# Shaping an antibody against the acid stress chaperone HdeB

Target, HdeB from Nitrobacteraceae: MRMSKLIAAMLAASLLAWSQAAAEDKMVVDMSKMTCGELTKLGFQDFAGVTMWLSGYYNASVRNTTIDLYQFAQAAKTVKDFCATSPRATVMSAAERALGIKMPRARS

Starting antibody Fv: VH: QVQLQESGPGLVKPSETLSLTCTVSGGFISRRSDVWTWIRQSPGKGLEWIGHIDDDGSTNYNPSLKSRLTISIDTSKTQFSLKLSSVTAADTAIYYCVRDRFPWGFDIWGQGTMVTVSS VL: DIQMTQSPSSLSASVGDRVTITCQASQDDDIKVNWYQQKPGKAPKLLIYDTSKLHTGVPSRFSGSGSGTDFTFTISSLQPEDIATYFCQHTYDDLTAFGGGTKVEIK

The two are predicted to dock like this:
């Protein structure tokens, strides 16, 4: 329940931030380079946004349009637990290692 | 059930290269949750982590061995291997191949193989 | 680089005794510690992970606890089949360290 309300709030804030960014400087993040150290320093709302983005990125690669939000919350906690002892790992590699999945990689 | 078996020469001459292969049976080595690990133990002494490799070939090595060490993986043969160059008597040990699976850690070990470095 | 200092290096106890082994980390990085049992002539076997959780099939007389830099492994009632060497271990940033081991013998 709390997770679902926070995810909805973060999506709404992202849409508002995009509207404001059209009037301001860009803030660009390469998710393939974000580290576990950076992830574990995030507040709850930013952590939920990053992990939901990772979930969408992975699920698109396997053509899955369905998400169980309780299983998502558990997966996010599992990634956080892995990241606690691997601050230099990227969050994508952490998701692969902690969840046993393959994340799509950017073309070089 | 998954089983790990080390293979390779039990005797290696000083300055040569120690080469071992771990064969994984009863499972696959392409799971992302698994990291394939080498650990050694000197007779009567503690355990020393050597390094590990994932299914994509990414490695981490013990800094004390890194300059002499190569770990590789062949997912099609369900094998991973160890090469340690320029060996000395200090490299005499029992060598284990080990599965590291989050969140448990080193949950499956091979039987170990004794490698003696001797003139 | 986190080093694990394990003590004692050996101990002797009677069947039924409570046995306690300690591991101390060189720095407090909120680490988690695993414990392994190695019986003579055998490979190590995982007993405790994530500091205090029993691995599948491990008897409940084995337990682990600790936080910060100080970690404890306990056998509540020593059995003859518990003659072994015990090791603590942690992994941080994909680097792994083991304690020096504790040899447990029966008096």
């Amino acid at each position: 329940m709390r997770m679902s309300k926070l995810i909805a709030a973060m999506l709404a804030a992202s849409l508002l931030a995009w509207s404001q960014a059209a009037a301001e400087d860009k803030m660009v993040v390469d998710m393939s380079k974000m580290t576990c150290g950076e992830l574990t320093k995030l507040g709850f709302q930013d952590f939920a946004g990053v992990t939901m983005w990772l979930s969408g990125y992975y699920n698109a690669s396997v053509r899955n349009t369905t998400i169980d939000l309780y299983q998502f919350a558990q997966a996010a906690k599992t990634v956080k637990d892995f990241c606690a002892t691997s601050p230099r790992a990227t969050v994508m590699s952490a998701a692969e290692r902690a969840l046993g999945i393959k994340m799509p990689r950017a073309r070089s | 059930q998954v089983q790990l078996q080390e293979s390779g020469p039990g005797l290696v001459k000083p300055s040569e290269t120690l080469s071992l292969t771990c064969t994984v049976s009863g499972g696959f080595i392409s799971r992302r949750s698994d990291v394939w690990t080498w650990i050694r133990q000197s007779p009567g002494k503690g355990l020393e982590w050597i390094g590990h490799i994932d299914d994509d070939g990414s490695t981490n090595y013990n800094p004390s061995l890194k300059s002499r060490l190569t770990i590789s993986i062949d997912t099609s043969k369900t094998q991973f291997s160890l090469k340690l160059s320029s060996v000395t008597a200090a490299d005499t040990a029992i060598y284990y191949c080990v599965r590291d699976r989050f969140p448990w850690g080193f949950d499956i070990w091979g039987q170990g193989t004794m490698v003696t470095v001797s003139s | 680089d986190i080093q694990m200092t394990q003590s004692p290096s050996s101990l002797s106890a009677s069947v039924g005794d409570r046995v306690t082994i300690t591991c101390q980390a060189s720095q407090d990085d909120d680490i988690k510690v695993n414990w392994y049992q190695q019986k003579p002539g055998k490979a190590p076997k995982l007993l405790i992970y994530d500091t205090s959780k029993l691995h599948t099939g491990v008897p409940s007389r084995f337990s682990g606890s600790g936080s910060g830099t100080d970690f404890t492994f306990t056998i509540s009632s020593l059995q003859p089949e518990d003659i072994a060497t015990y090791f603590c271990q942690h992994t941080y940033d994909d680097l792994t360290a083991f304690g020096g081991g504790t040899k447990v013998e029966i008096k």

The site spans two helical stretches of HdeB, the loop between them and the loop that follows. It combines nonpolar surface at F82, P87 and A98 with basic R88, R97, K102 and R105 and acidic D81 and E96. Binder residues are marked HC (heavy chain) or LC (light chain), while unmarked residues are the target's. Numbering is sequential along each chain.

Initially, HC F102 rests against T78, D81, F82 and A98. HC R32 forms a salt bridge with E96 and lies along G100 to K102, while HC V35 and LC D94 meet R97. LC Y92 contacts T85 and P87, and LC D93 engages T85, P87 and R88.

All structures here, and all verdicts on whether a swap helps binding, come from computation rather than measurement. Each design is compared with the baseline, the best design so far.

## Design 1

Q: What does HC R31E/S33K/S58D do?

A: It ranks higher and becomes the baseline. Where serine only grazed the target, HC K33 lies against E96 and R97 and takes over the E96 salt bridge from HC R32, despite the nearby positive R105. The other swapped positions make no lasting contact, so the lysine is the likeliest contributor, though it is not tested alone.

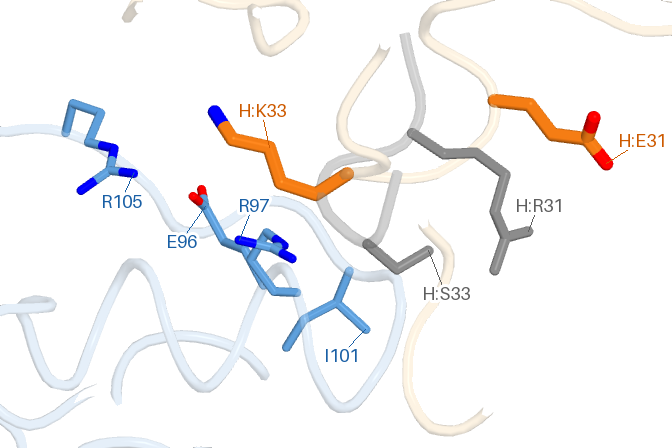
HC S33K/R31E near E96, R97, I101 and R105, with old side chains gray, new ones orange and target residues blue. Dashes in these pictures mark polar contacts in a single prediction; the discussion ignores those that don't recur across predictions.

## Design 2

Q: How does HC R32F with LC T91I fare?

A: It ranks far lower. In the baseline, HC R32 rests on G100 and LC T91 brushes T85. Both replacements are hydrophobic, but the variant cannot be placed reliably on the target, leaving the cause unclear.

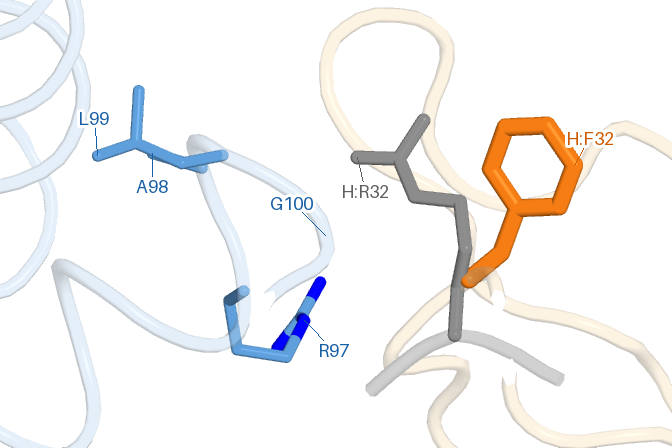
HC R32F beside R97, A98, L99 and G100.

## Design 3

Q: What about HC R32H with LC T91Y/Y92H?

A: The predicted effect is strongly negative, and no dependable complex emerges. Histidine may cover T85 and P87 less well than LC Y92 did, but the other two swaps could equally be responsible.

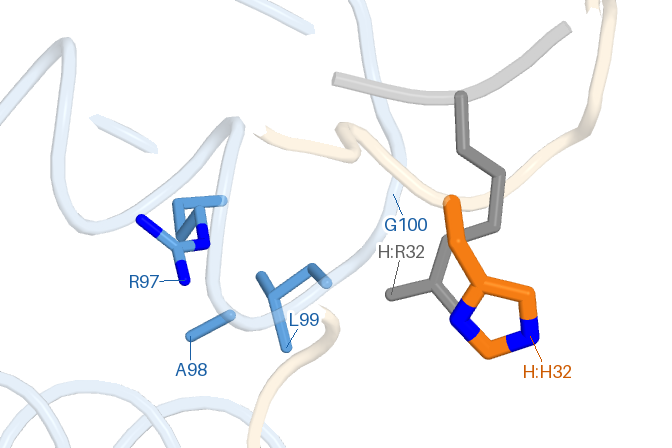
HC R32H with target residues R97 to G100.

## Design 4

Q: What follows from HC R32M/F102M with LC Y92W?

A: It underperforms badly in silico. Flexible methionine replaces the ring against F82 and A98, and bulkier tryptophan replaces the one against P87. Either might spoil the fit, though the new arrangement is too uncertain to tell.

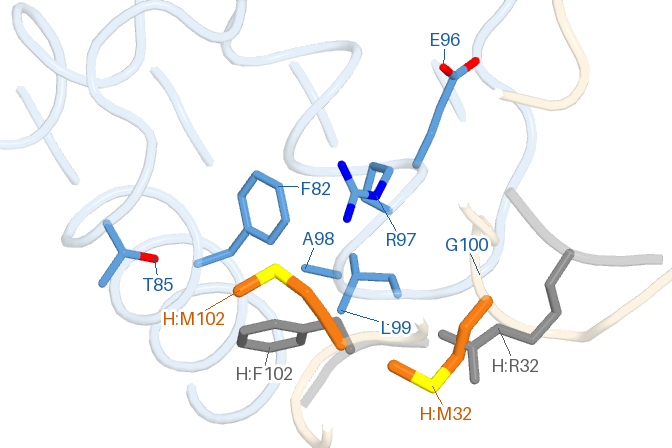
HC F102M/R32M overlaid on the baseline pose near F82, R97, A98 and G100.

## Design 5

Q: Where does HC R32D/D55E/F102Y rank?

A: Far lower, with no trustworthy binding geometry. The swaps reverse a charge beside G100, lengthen the acid paired with K102 and add a hydroxyl to the ring against F82. Their effects cannot be separated.

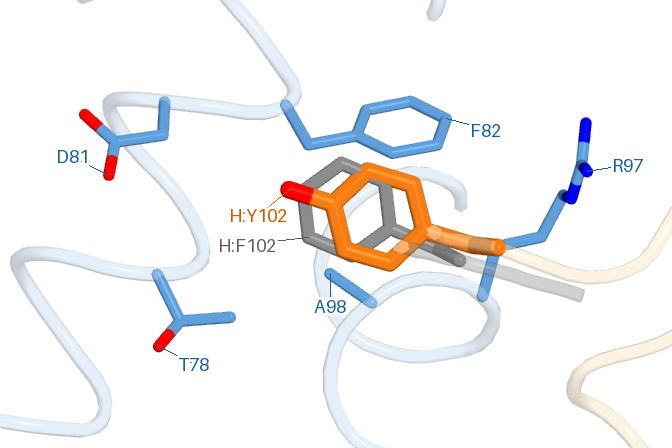
HC F102Y among T78, D81, F82, R97 and A98.

## Design 6

Q: What happens with HC R32F/K33E/D100Y?

A: It is predicted to be deleterious. HC E33 pairs with K102 but now faces E96 with a like charge, and HC Y100 loses the aspartate's salt bridge to R97. HC F32 only skims E96, and HC V35 leaves R97. Poorer charge matching plausibly outweighs the gains, which include a bridge from HC D56 to K102.

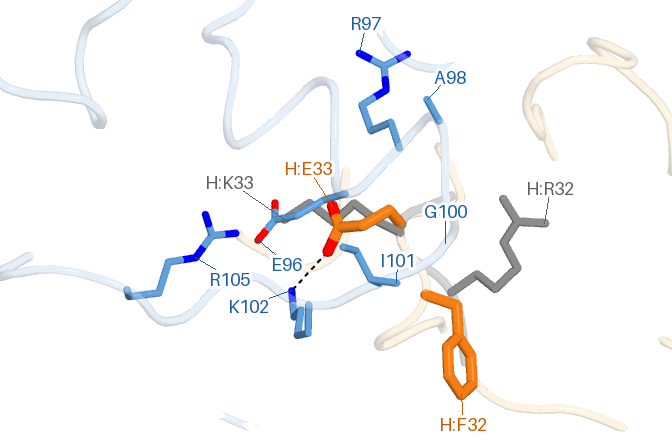
HC K33E/R32F near E96, R97, G100 and K102.

## Design 7

Q: How does HC K33G/F102L with LC K32L compare?

A: It ranks much lower, and its placement is unresolved. Glycine removes the side chain paired with E96, and HC L102 offers F82 no aromatic ring. These seem likelier causes than changing LC K32, which hardly reached T85.

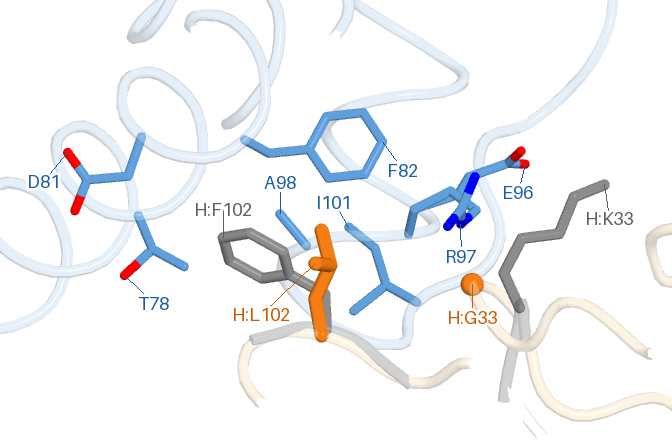
HC F102L/K33G overlaid on the baseline pose near F82, E96, R97 and A98.

## Design 8

Q: What is the effect of HC D100G with LC D93F?

A: The predicted effect is sharply negative. HC D100 paired with R97, while LC D93 paired with R88 and hydrogen-bonded to its backbone. No reliable complex is modelled, but neither replacement can form a salt bridge, which may explain the drop.

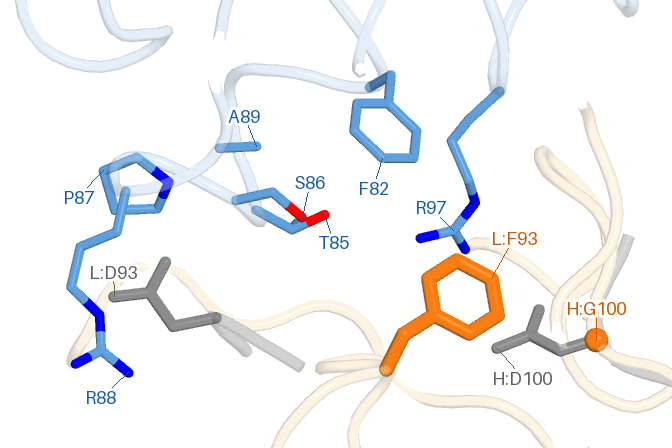
LC D93F and HC D100G overlaid on the baseline pose near T85, P87, R88 and R97.

## Design 9

Q: And HC D100E with LC D93V/D94E?

A: This underperforms by a wide margin in silico, without a settled orientation. Both acids that paired with R97 keep their charge but grow longer, and valine removes the partner of R88. Reach, lost charge or both may matter.

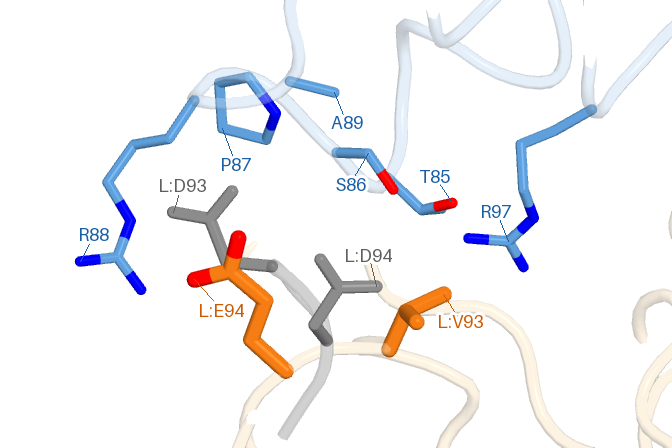
LC D93V/D94E overlaid on the baseline pose near T85, R88 and R97.

## Design 10

Q: What comes of HC F102I with LC K32R?

A: The pair is predicted to be highly deleterious, and its contacts cannot be assigned. The LC swap conserves charge at a marginal contact with T85, so suspicion falls on isoleucine, whose branched shape may suit the F82 patch less than a flat ring.

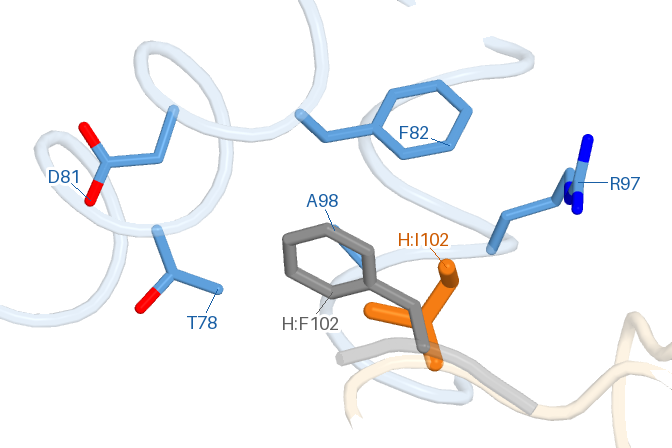
HC F102I beside T78, D81, F82 and A98.

## Design 11

Q: How does HC V35L with LC D30S perform?

A: It outperforms the baseline in silico, and both swaps are kept. The longer leucine still lies against R97, and LC S30 now brushes A84 and T85. R97 gains contact with HC F102 and a backbone hydrogen bond involving HC D100, but loses its bridge to LC D94. Contacts with G100 and D81 also lapse, so a closer fit around R97 may be compensating.

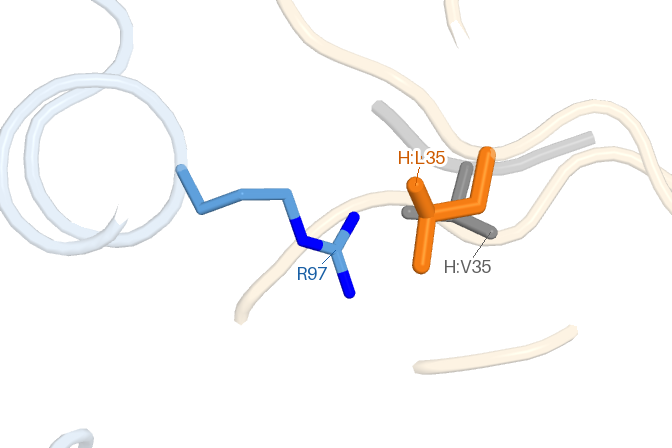
HC V35L next to R97.

## Design 12

Q: What does HC F102Y/F106L with LC T91S bring?

A: It ranks far lower. The binder shifts, and HC Y102 keeps F82 but loses T78, R97 and A98. LC residue 91 still grazes T85. HC residue 106 has no stable target contact before or after, though it might support the loop from within.

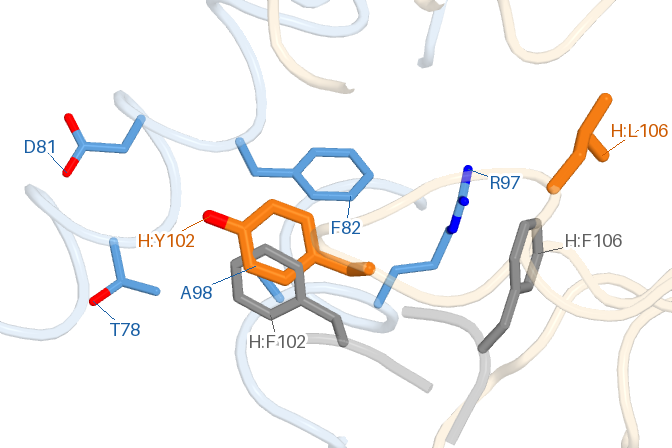
HC F102Y/F106L with T78, F82, R97 and A98.

## Design 13

Q: Where does HC F28S/F102Y with LC L95N land?

A: It ranks higher and is the new baseline. HC Y102 gives up T78 but holds F82, R97 and A98, and HC R32 regains G100. Neither HC S28 nor LC N95 steadily touches the target. Tyrosine is thus tolerated here, suggesting that its earlier losses depended on the surrounding sequence, though it need not be the source of this gain.

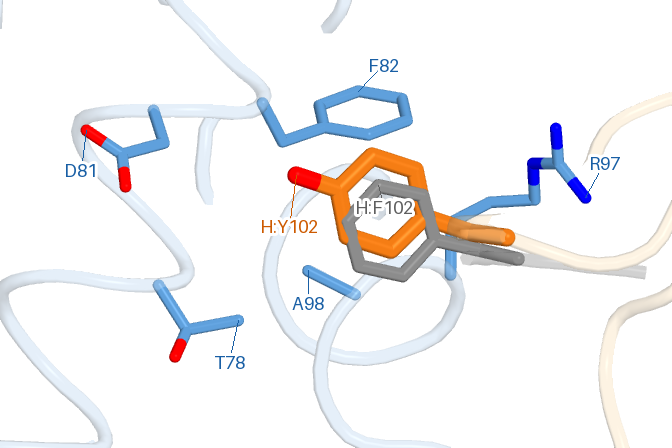
HC F102Y near T78, F82, R97 and A98.

## Design 14

Q: What results from HC S30M/D56S with LC D93Y?

A: The predicted effect is strongly negative. HC S30 had a backbone hydrogen bond with K102, HC D56 bridged to R105, and LC D93 to R88. The variant finds no convincing placement, perhaps because both arginines lose their acidic partners.

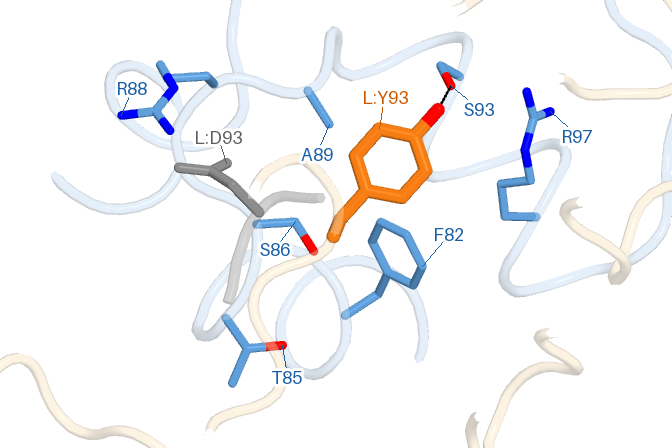
LC D93Y near T85, S86, R88 and R97.

## Design 15

Q: How about LC D29K/T91S?

A: It is predicted to be beneficial, and both swaps carry forward. LC residue 29 remains without lasting contact, and LC S91 skims T85 as threonine did. The contacts do not explain the gain.

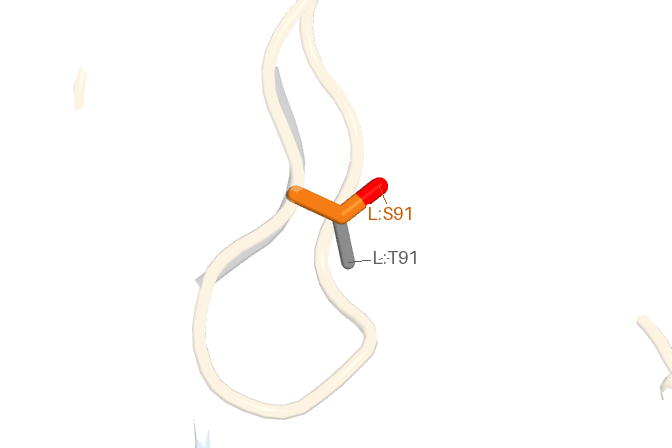
LC T91S, with no target residue close enough to draw.

## Design 16

Q: What does HC D34E/L35E change?

A: The design ranks lower. HC E35 and LC D94 gain salt bridges to R97, while HC residue 34 loses its faint touch there. However, HC D100 loses its bonds to R97, and HC K33 its bridge to E96. The added acid may displace better-placed partners.

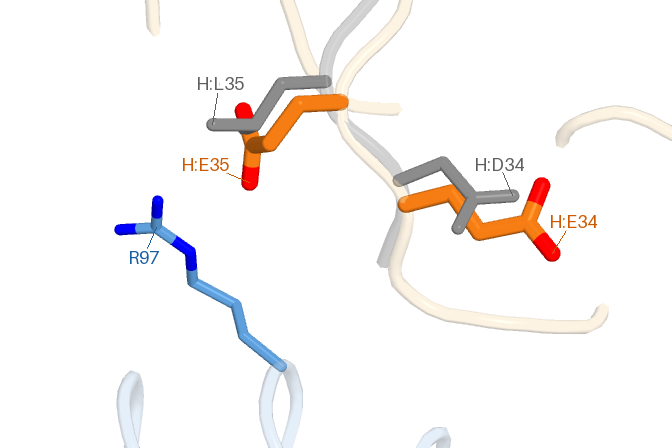
HC L35E/D34E beside R97.

## Design 17

Q: How does HC D34G with LC S91G/N95F turn out?

A: It underperforms in silico. None of these positions has much target contact before or after, yet HC S30 loses its hydrogen bond with K102, and E96 switches from HC K33 back to HC R32. Glycine may loosen that HC loop.

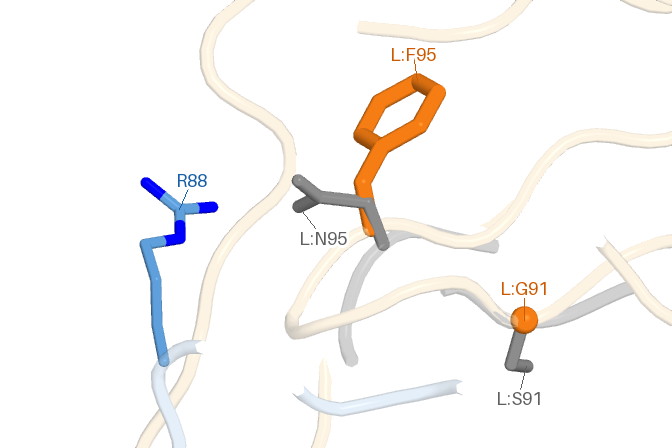
LC S91G/N95F with R88.

## What the target wants

Design 15 is the overall best, ranking far higher than the start, with a confidently predicted interface. It carries HC F28S/R31E/S33K/V35L/S58D/F102Y and LC D29K/D30S/T91S/L95N.

Final sequence: VH: QVQLQESGPGLVKPSETLSLTCTVSGGSISERKDLWTWIRQSPGKGLEWIGHIDDDGDTNYNPSLKSRLTISIDTSKTQFSLKLSSVTAADTAIYYCVRDRYPWGFDIWGQGTMVTVSS VL: DIQMTQSPSSLSASVGDRVTITCQASQDKSIKVNWYQQKPGKAPKLLIYDTSKLHTGVPSRFSGSGSGTDFTFTISSLQPEDIATYFCQHSYDDNTAFGGGTKVEIK

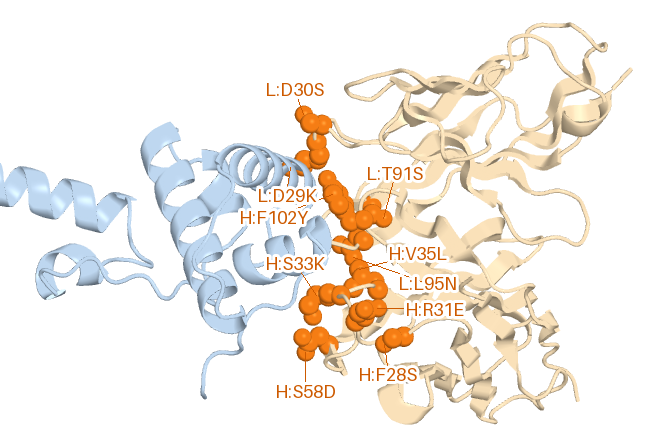
The final complex, with the target pale blue, the binder pale orange and side chains that differ from the start as orange spheres.

The predictions favor precisely placed charges: HC K33 against E96, and aspartates at HC 55, HC 56, HC 100 and LC 93 facing K102, R105, R97 and R88, respectively. They also favor nonpolar HC L35 along R97, an aromatic ring at HC 102 over F82 and A98, and LC Y92 against T85 and P87. HC S30 and HC R32 complete the edge at K102 and G100.

They disfavor removing those salt bridges, crowding R97 with another acid, putting a nonaromatic residue at HC 102, or replacing HC R32. Because every design combines swaps, these preferences are inferred from patterns, and the same swap can fare differently in different company.